# Editing a nanobody against a bacterial cytotoxin

Target, a bacterial cytotoxin: MRVARDPQFIREFTALPKTMQERATQKLALFLENPRHPSLRVKKMEGRGNVWEARITRDYRFTFEIIGDLCKLRRIGTHDILKRP

Starting nanobody (numbered sequentially along the chain): QVQLQESGGGLVQPGGSLRLSCSASGSTSNIYMVGWYRQALGKQRELVANIFLDLMIKYIDSVKGRFTISRDNAKNMVYLQMNSLKPEDTAVYFCNARALGSRFGGRGTQYWGQGTQVTVSS

The predicted pose of the binder on its target:
């Protein structure tokens, strides 16, 4: 498996508050090591092809796409990103 | 498989500087985190600094402002610039890389170098 980051993901990560960047890093590291961990609440988004969501905190999410052996990180932010994941 | 090789360790006086290098070879495309750990005699191995996804750098408090981690992806190199060295920095320093598993949902793997000795003594 390989991991890539969309330019939008990079911009949104950088725009997070510093404390949320640290929290997101912890959750992203957990996700890359063990994506089945229950706290991540990983689920596939209906009607969005290969797009998935995962939980950082109650209010923060990230989305990703699985393309063969590539995990592509798409969006990160509040749950509002789920409107356009 | 990933192979890591450290270099740049040695003996230095307090207040001195060293630059550690770590060369990564093999199947490096699945690495998502690189870092440096150290182990002093009689102590547990501890994180010194890491780089996560080229997005976030972390240092332990005792080295902040003195050590700088950096990465050259084109050369598959990781560096640790160590300034203002103190006797308490004496340890074996290990390069570490964490890689994704072979498939989604699979467990990842850690890779370690053999270590390089840093000794800070008058």
């Amino acid at each position: 498996m390989r991991v890539a980051r969309d330019p939008q993901f990079i911009r949104e990560f950088t725009a997070l508050p510093k404390t949320m960047q640290e929290r997101a890093t912890q959750k992203l590291a957990l996700f890359l090591e063990n994506p089945r961990h229950p706290s991540l609440r990983v689920k596939k988004m209906e009607g969005r092809g290969n797009v998935w969501e995962a939980r950082i905190t109650r209010d923060y999410r990230f989305t990703f796409e699985i393309i063969g052996d590539l995990c592509k990180l798409r969006r990160i932010g509040t749950h509002d990103i789920l409107k356009r994941p | 498989q990933v192979q890591l090789q450290e270099s740049g360790g040695g003996l230095v006086q307090p207040g001195g500087s060293l630059r550690l290098s770590c060369s990564a070879s093999g199947s490096t495309s699945n690495i998502y985190m690189v870092g440096w750990y150290r182990q002093a005699l009689g102590k547990q191995r501890e994180l010194v600094a890491n780089i996560f996804l080229d997005l976030m750098i972390k240092y332990i408090d005792s080295v902040k402002g003195r050590f700088t981690i950096s990465r050259d992806n084109a050369k598959n190199m990781v560096y640790l610039q160590m300034n203002s060295l103190k006797p308490e920095d004496t340890a074996v320093y290990f390069c570490n890389a964490r890689a994704l598993g072979s498939r989604f949902g699979g467990r990842g793997t850690q890779y370690w170098g053999q270590g390089t000795q840093v000794t800070v003594s008058s």

Every structure and binding verdict here came from computation, with nothing measured by experiment.

## The target's N-terminus and nearby helices

Round 1 introduced M56K in CDR2 and L100I in CDR3, and the predicted interaction strengthened. Binder Met56 had lain against the target's helical Gln21, Glu22 and Thr25. Lysine, a greasy stem with a polar tip, instead packed on target Phe13 and hydrogen-bonded to Gln21. Ile100 kept leucine's contacts with target Met1, Arg2 and Leu32 but lost Val3. Neither edit could be credited alone, and both entered the parent sequence, the best design so far.

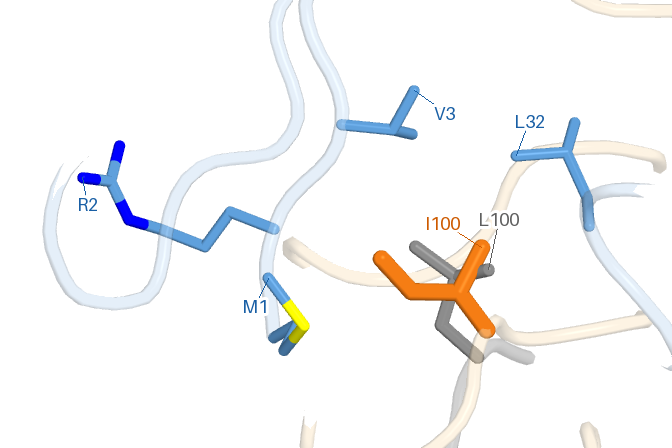
L100I beside target Met1, Arg2, Val3 and Leu32, with the old side chain gray, the new one orange and target residues blue. In every panel, a dashed line is a polar contact in that particular model; a bond that most other predictions lack is treated as absent in the text.

Round 2 compared S29Y (CDR1) with S102P (CDR3), together, against the parent sequence, and modelled binding was judged better. Binder Tyr29 packed on target Arg2, as serine had, while Pro102 kept the backbone hydrogen bond to target Met1. A broader surface against arginine or a stiffer CDR3 might have helped, but the unchanged contacts did not settle it. Both edits were carried forward.

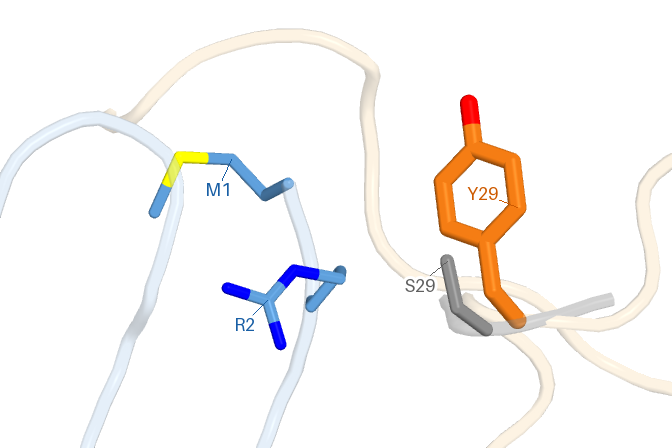
S29Y near target Met1 and Arg2.

In round 3, with I100R and R107Y in CDR3, expected affinity was far lower. Binder Arg100 lost target Arg2 but reached Val3 and Pro35 and hydrogen-bonded to the Leu32 backbone. Tyr107 packed on target Asn34, as arginine had. The added contacts did not explain the drop, although placing a charge among largely hydrophobic neighbours may have been costly. The pair was dropped.

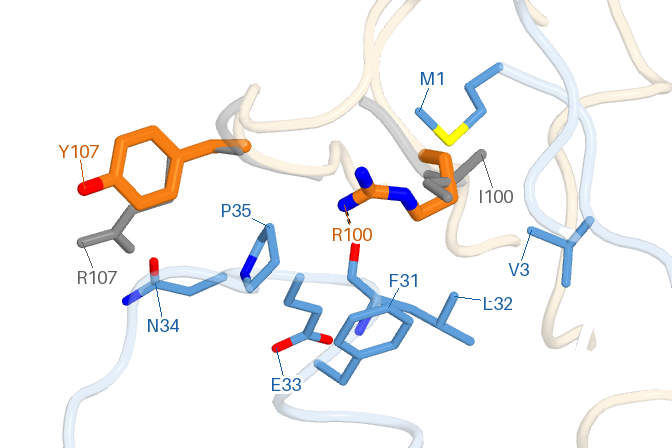
I100R and R107Y among target Met1, Val3, Leu32, Asn34 and Pro35.

Round 4 brought in Y32L (CDR1) and I100D, and the predicted interaction weakened greatly. Binder Tyr32 had rested on target Ala29 and Leu32, and Ile100 on target Met1, Arg2 and Leu32. The variant could not be placed reliably, so its contacts were unknown. Losing the ring, burying a carboxylate or both could have been responsible, and neither edit was kept.

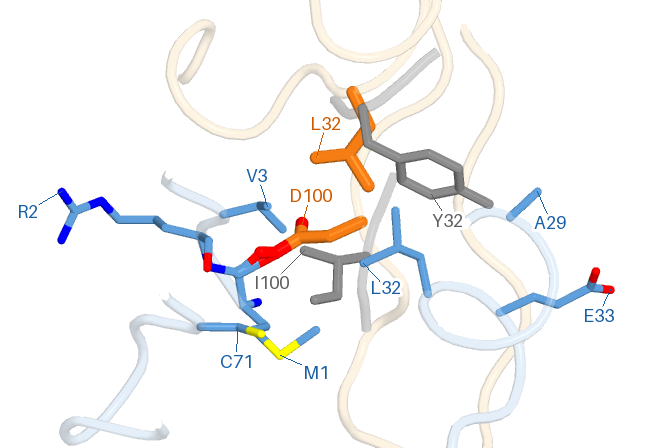
I100D and Y32L near target Met1, Arg2, Ala29 and Leu32.

## The helix from Lys18 to Glu33

The round 5 variant, F52W (CDR2) with R107D, was judged far worse in modelled binding and was discarded. Binder Phe52 had covered target Thr25, Leu28, Ala29 and Leu32, and Arg107 had touched target Asn34. No dependable binding arrangement emerged. Tryptophan may have been too bulky for this helix face, or aspartate may have been repelled by nearby target Glu33.

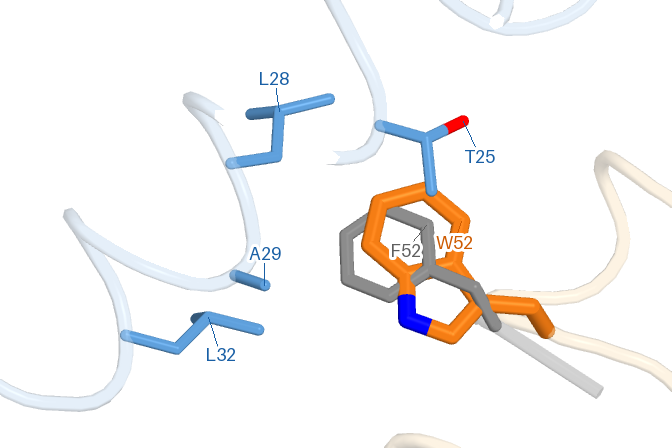
F52W beside target Thr25, Leu28, Ala29 and Leu32.

With Y32F and Q110R (CDR3) in the sequence in round 6, expected affinity was higher. Binder Phe32 kept target Ala29 and Leu32 and added Glu33. Gln110 had made no lasting contact, whereas Arg110 formed a salt bridge with that same glutamate. Binder Arg98 did so too, although Phe52 lost target Ala29. Pairing charges around Glu33 was a plausible source of the gain, but the edits were not separated. Both joined the parent sequence.

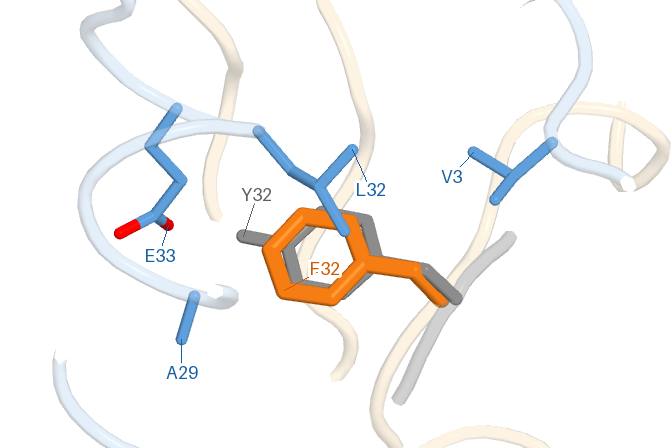
Y32F beside target Val3, Ala29, Leu32 and Glu33.

Once round 7 introduced F32I and K56L, the predicted interaction became much weaker. Binder Ile32 reached only target Leu32, giving up Ala29 and Glu33. Leu56 touched target Phe13 and Glu22 but could not replace lysine's hydrogen bond to Gln21. Either the lost ring or the lost polar tip could have mattered, and the parent sequence stood.

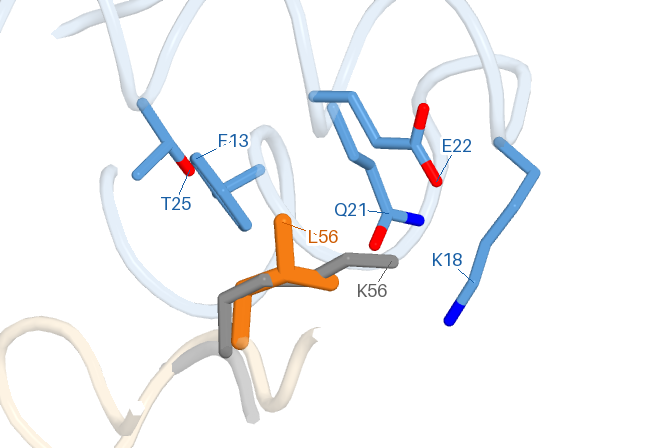
K56L among target Phe13, Gln21, Glu22 and Thr25.

## Around Val3, Arg5 and the Phe9–Phe13 helix

In round 8, L55F (CDR2) with I100V was judged about equivalent in modelled binding and was not adopted. Binder Leu55 had nestled among target Arg5, Phe9, Ile10 and Phe13, while phenylalanine touched only the last two. Val100 matched the contacts that isoleucine now made, with target Met1, Val3 and Leu32. Both sites appeared to accept a hydrophobic residue of a different size.

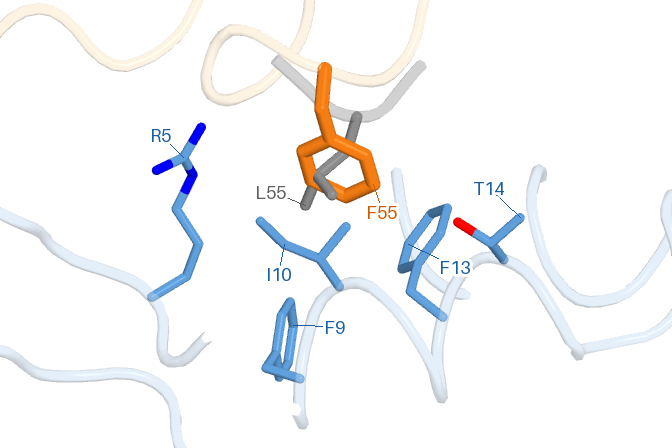
L55F beside target Arg5, Phe9, Ile10 and Phe13.

With round 9's L53F (CDR2) and R107K, expected affinity was essentially unchanged. Binder Phe53 kept leucine's contacts with target Val3 and Arg5 and added Leu32, while neighbouring Phe52 and Leu55 shed contacts. Lys107 lost arginine's hydrogen bond to target Asn34 and only grazed it and Glu33. Gains and losses may have cancelled, and neither edit was retained.

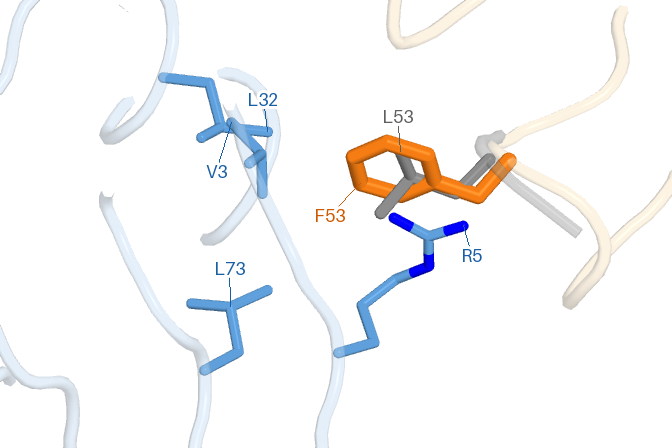
L53F near target Val3, Arg5, Leu32 and Leu73.

Round 10 introduced N30S (CDR1) and I100V, and the predicted interaction persisted about as before. Binder position 30 only brushed target Met1 with either side chain, so probably contributed little. Val100 again reproduced isoleucine's contacts, supporting the idea that either branched hydrophobe suited the site. The parent sequence stayed.

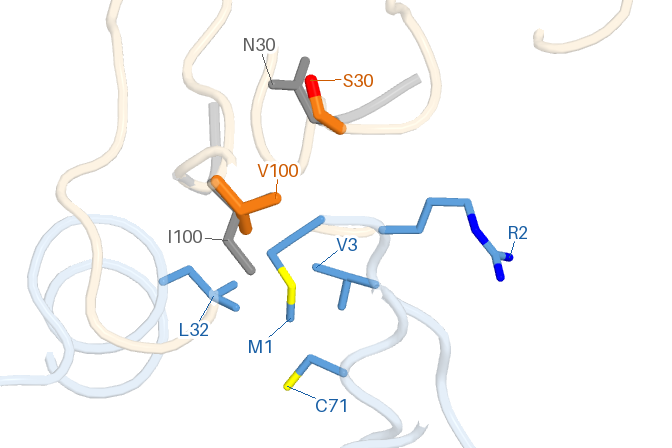
I100V and N30S near target Met1, Arg2, Val3 and Leu32.

Round 11's variant, L55A with R103K (CDR3), was judged far worse in modelled binding and was set aside. It had no trustworthy placement on the target. Binder Arg103 had hardly met target Met1, and lysine preserved its charge. The likelier cause was therefore alanine, too short to fill Leu55's place among target Arg5, Phe9, Ile10 and Phe13.

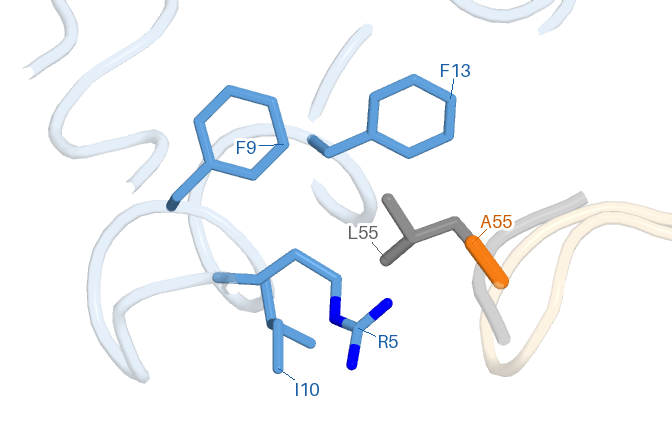
L55A laid onto the parent sequence's pose, beside target Arg5, Phe9, Ile10 and Phe13.

## Arg2 and the loop beyond Glu33

With Y29F and G105K (CDR3) in round 12, expected affinity was lower. Binder Phe29 still packed on target Arg2. The Gly105 backbone had hydrogen-bonded to target Arg36, which Lys105 scarcely reached, and binder Gly101 switched its backbone bond from target Met1 to Leu32. This suggested that replacing the flexible glycine had disturbed CDR3, perhaps with some repulsion from Arg36. The edits were dropped.

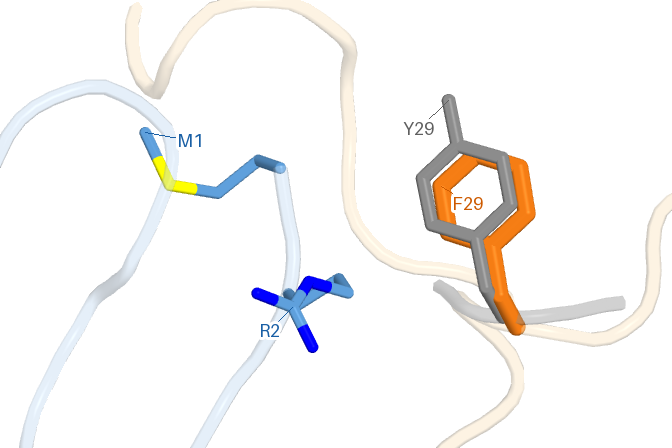
Y29F near target Met1 and Arg2.

After round 13 introduced Y29L and D54A (CDR2), the predicted interaction held roughly steady. Binder Leu29 packed on target Arg2 as tyrosine had, while Ala54 gave up aspartate's salt bridge with target Arg5. Unless the effects offset each other, neither the ring nor this salt bridge was essential. The parent sequence was unchanged.

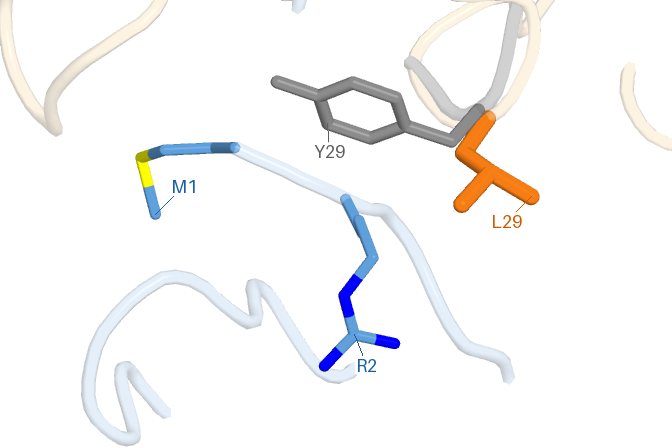
Y29L near target Met1 and Arg2.

## The helical surfaces facing CDR1 and CDR2

The round 14 variant, F52L with K56G, was judged worse in modelled binding and was not kept. Binder Leu52 held target Thr25 and Leu28 but fell short of Leu32. Gly56, lacking a side chain, lost the Gln21 hydrogen bond and only skimmed target Phe13 and Thr25. Both edits thinned CDR2's coverage of the helices, which probably explained the decline.

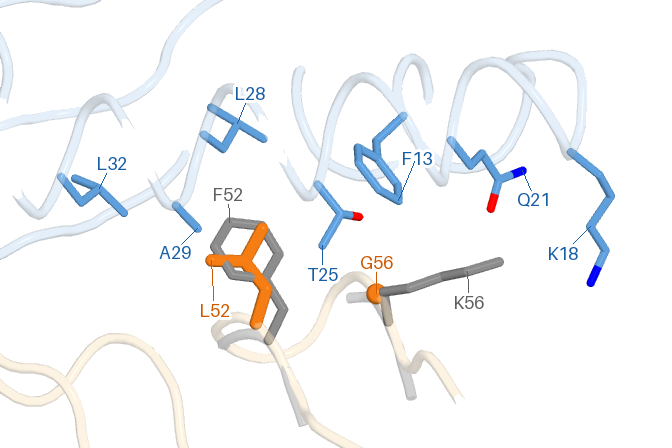
F52L and K56G among target Phe13, Gln21, Thr25, Leu28 and Leu32.

With L55Q and G108T (CDR3) in round 15, expected affinity was far lower, and no reliable complex emerged. Glutamine put a polar amide where binder Leu55 had met target Phe9, Ile10 and Phe13. Threonine may also have strained the loop at Gly108, whose backbone had bonded to that of target Glu33. Either could have accounted for the loss, and both were discarded.

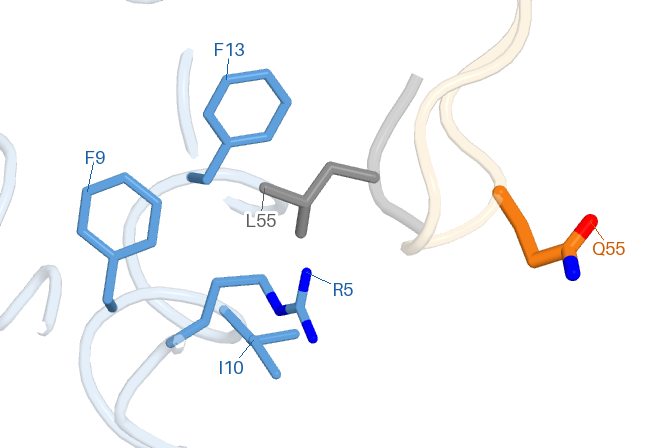
L55Q laid onto the parent sequence's pose, beside target Arg5, Phe9, Ile10 and Phe13.

Round 16 introduced F32Y and F52L, and the predicted interaction weakened. Binder Tyr32 touched target Leu32 but lost Ala29 and Glu33, and binder Arg98 stopped packing on Glu33. Leu52 again missed target Leu32. Its presence in two declines suggested that phenylalanine fitted position 52 better, though the restored hydroxyl at position 32 may have contributed. Neither edit was adopted.

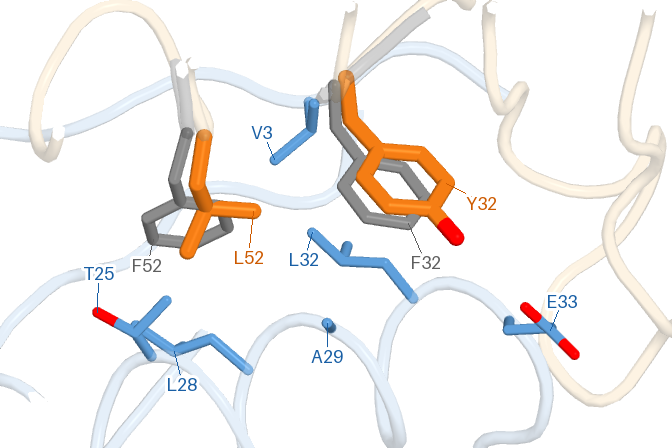
F52L and F32Y near target Thr25, Leu28, Ala29, Leu32 and Glu33.

## What the target favors

The best design came from round 6 and carried S29Y, Y32F, M56K, L100I, S102P and Q110R. It had a confidently modelled interface and was predicted to bind far better than the start.

Final sequence: QVQLQESGGGLVQPGGSLRLSCSASGSTYNIFMVGWYRQALGKQRELVANIFLDLKIKYIDSVKGRFTISRDNAKNMVYLQMNSLKPEDTAVYFCNARAIGPRFGGRGTRYWGQGTQVTVSS

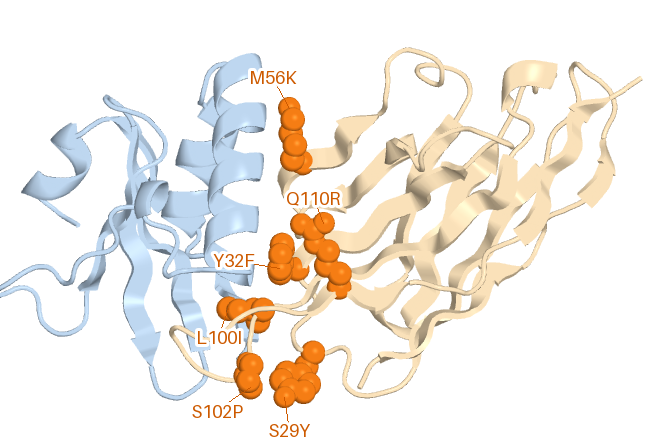
The whole final complex, with the target pale blue, the binder pale orange and side chains that differ from the start as orange spheres.

The predictions favored a hydrophobic centre, though paired edits left each residue's share uncertain. On the binder, this meant phenylalanines at 32 and 52 against the helix bearing target Leu32, isoleucine or valine at 100 beside target Met1 and Val3, and leucine or phenylalanine at 53 and 55 against target Val3, Arg5 and the Phe9–Phe13 helix. Binder Phe104, never edited, packed on target Met1, Phe31, Trp52, Phe64 and Ile66.

Around that centre, they favored binder Lys56 reaching target Gln21, binder Arg98 and Arg110 pairing with target Glu33, and a CDR3 backbone bonded to target Met1, Glu33 and Arg36. Binder positions 29, 30 and 54 appeared more forgiving, and 107 accepted lysine.

The predictions argued against binder variants with a charge at 100, a small or polar residue at 55, an aliphatic residue at 32, leucine or tryptophan at 52, leucine or glycine at 56, tyrosine or aspartate at 107, or larger residues in place of Gly105 and Gly108.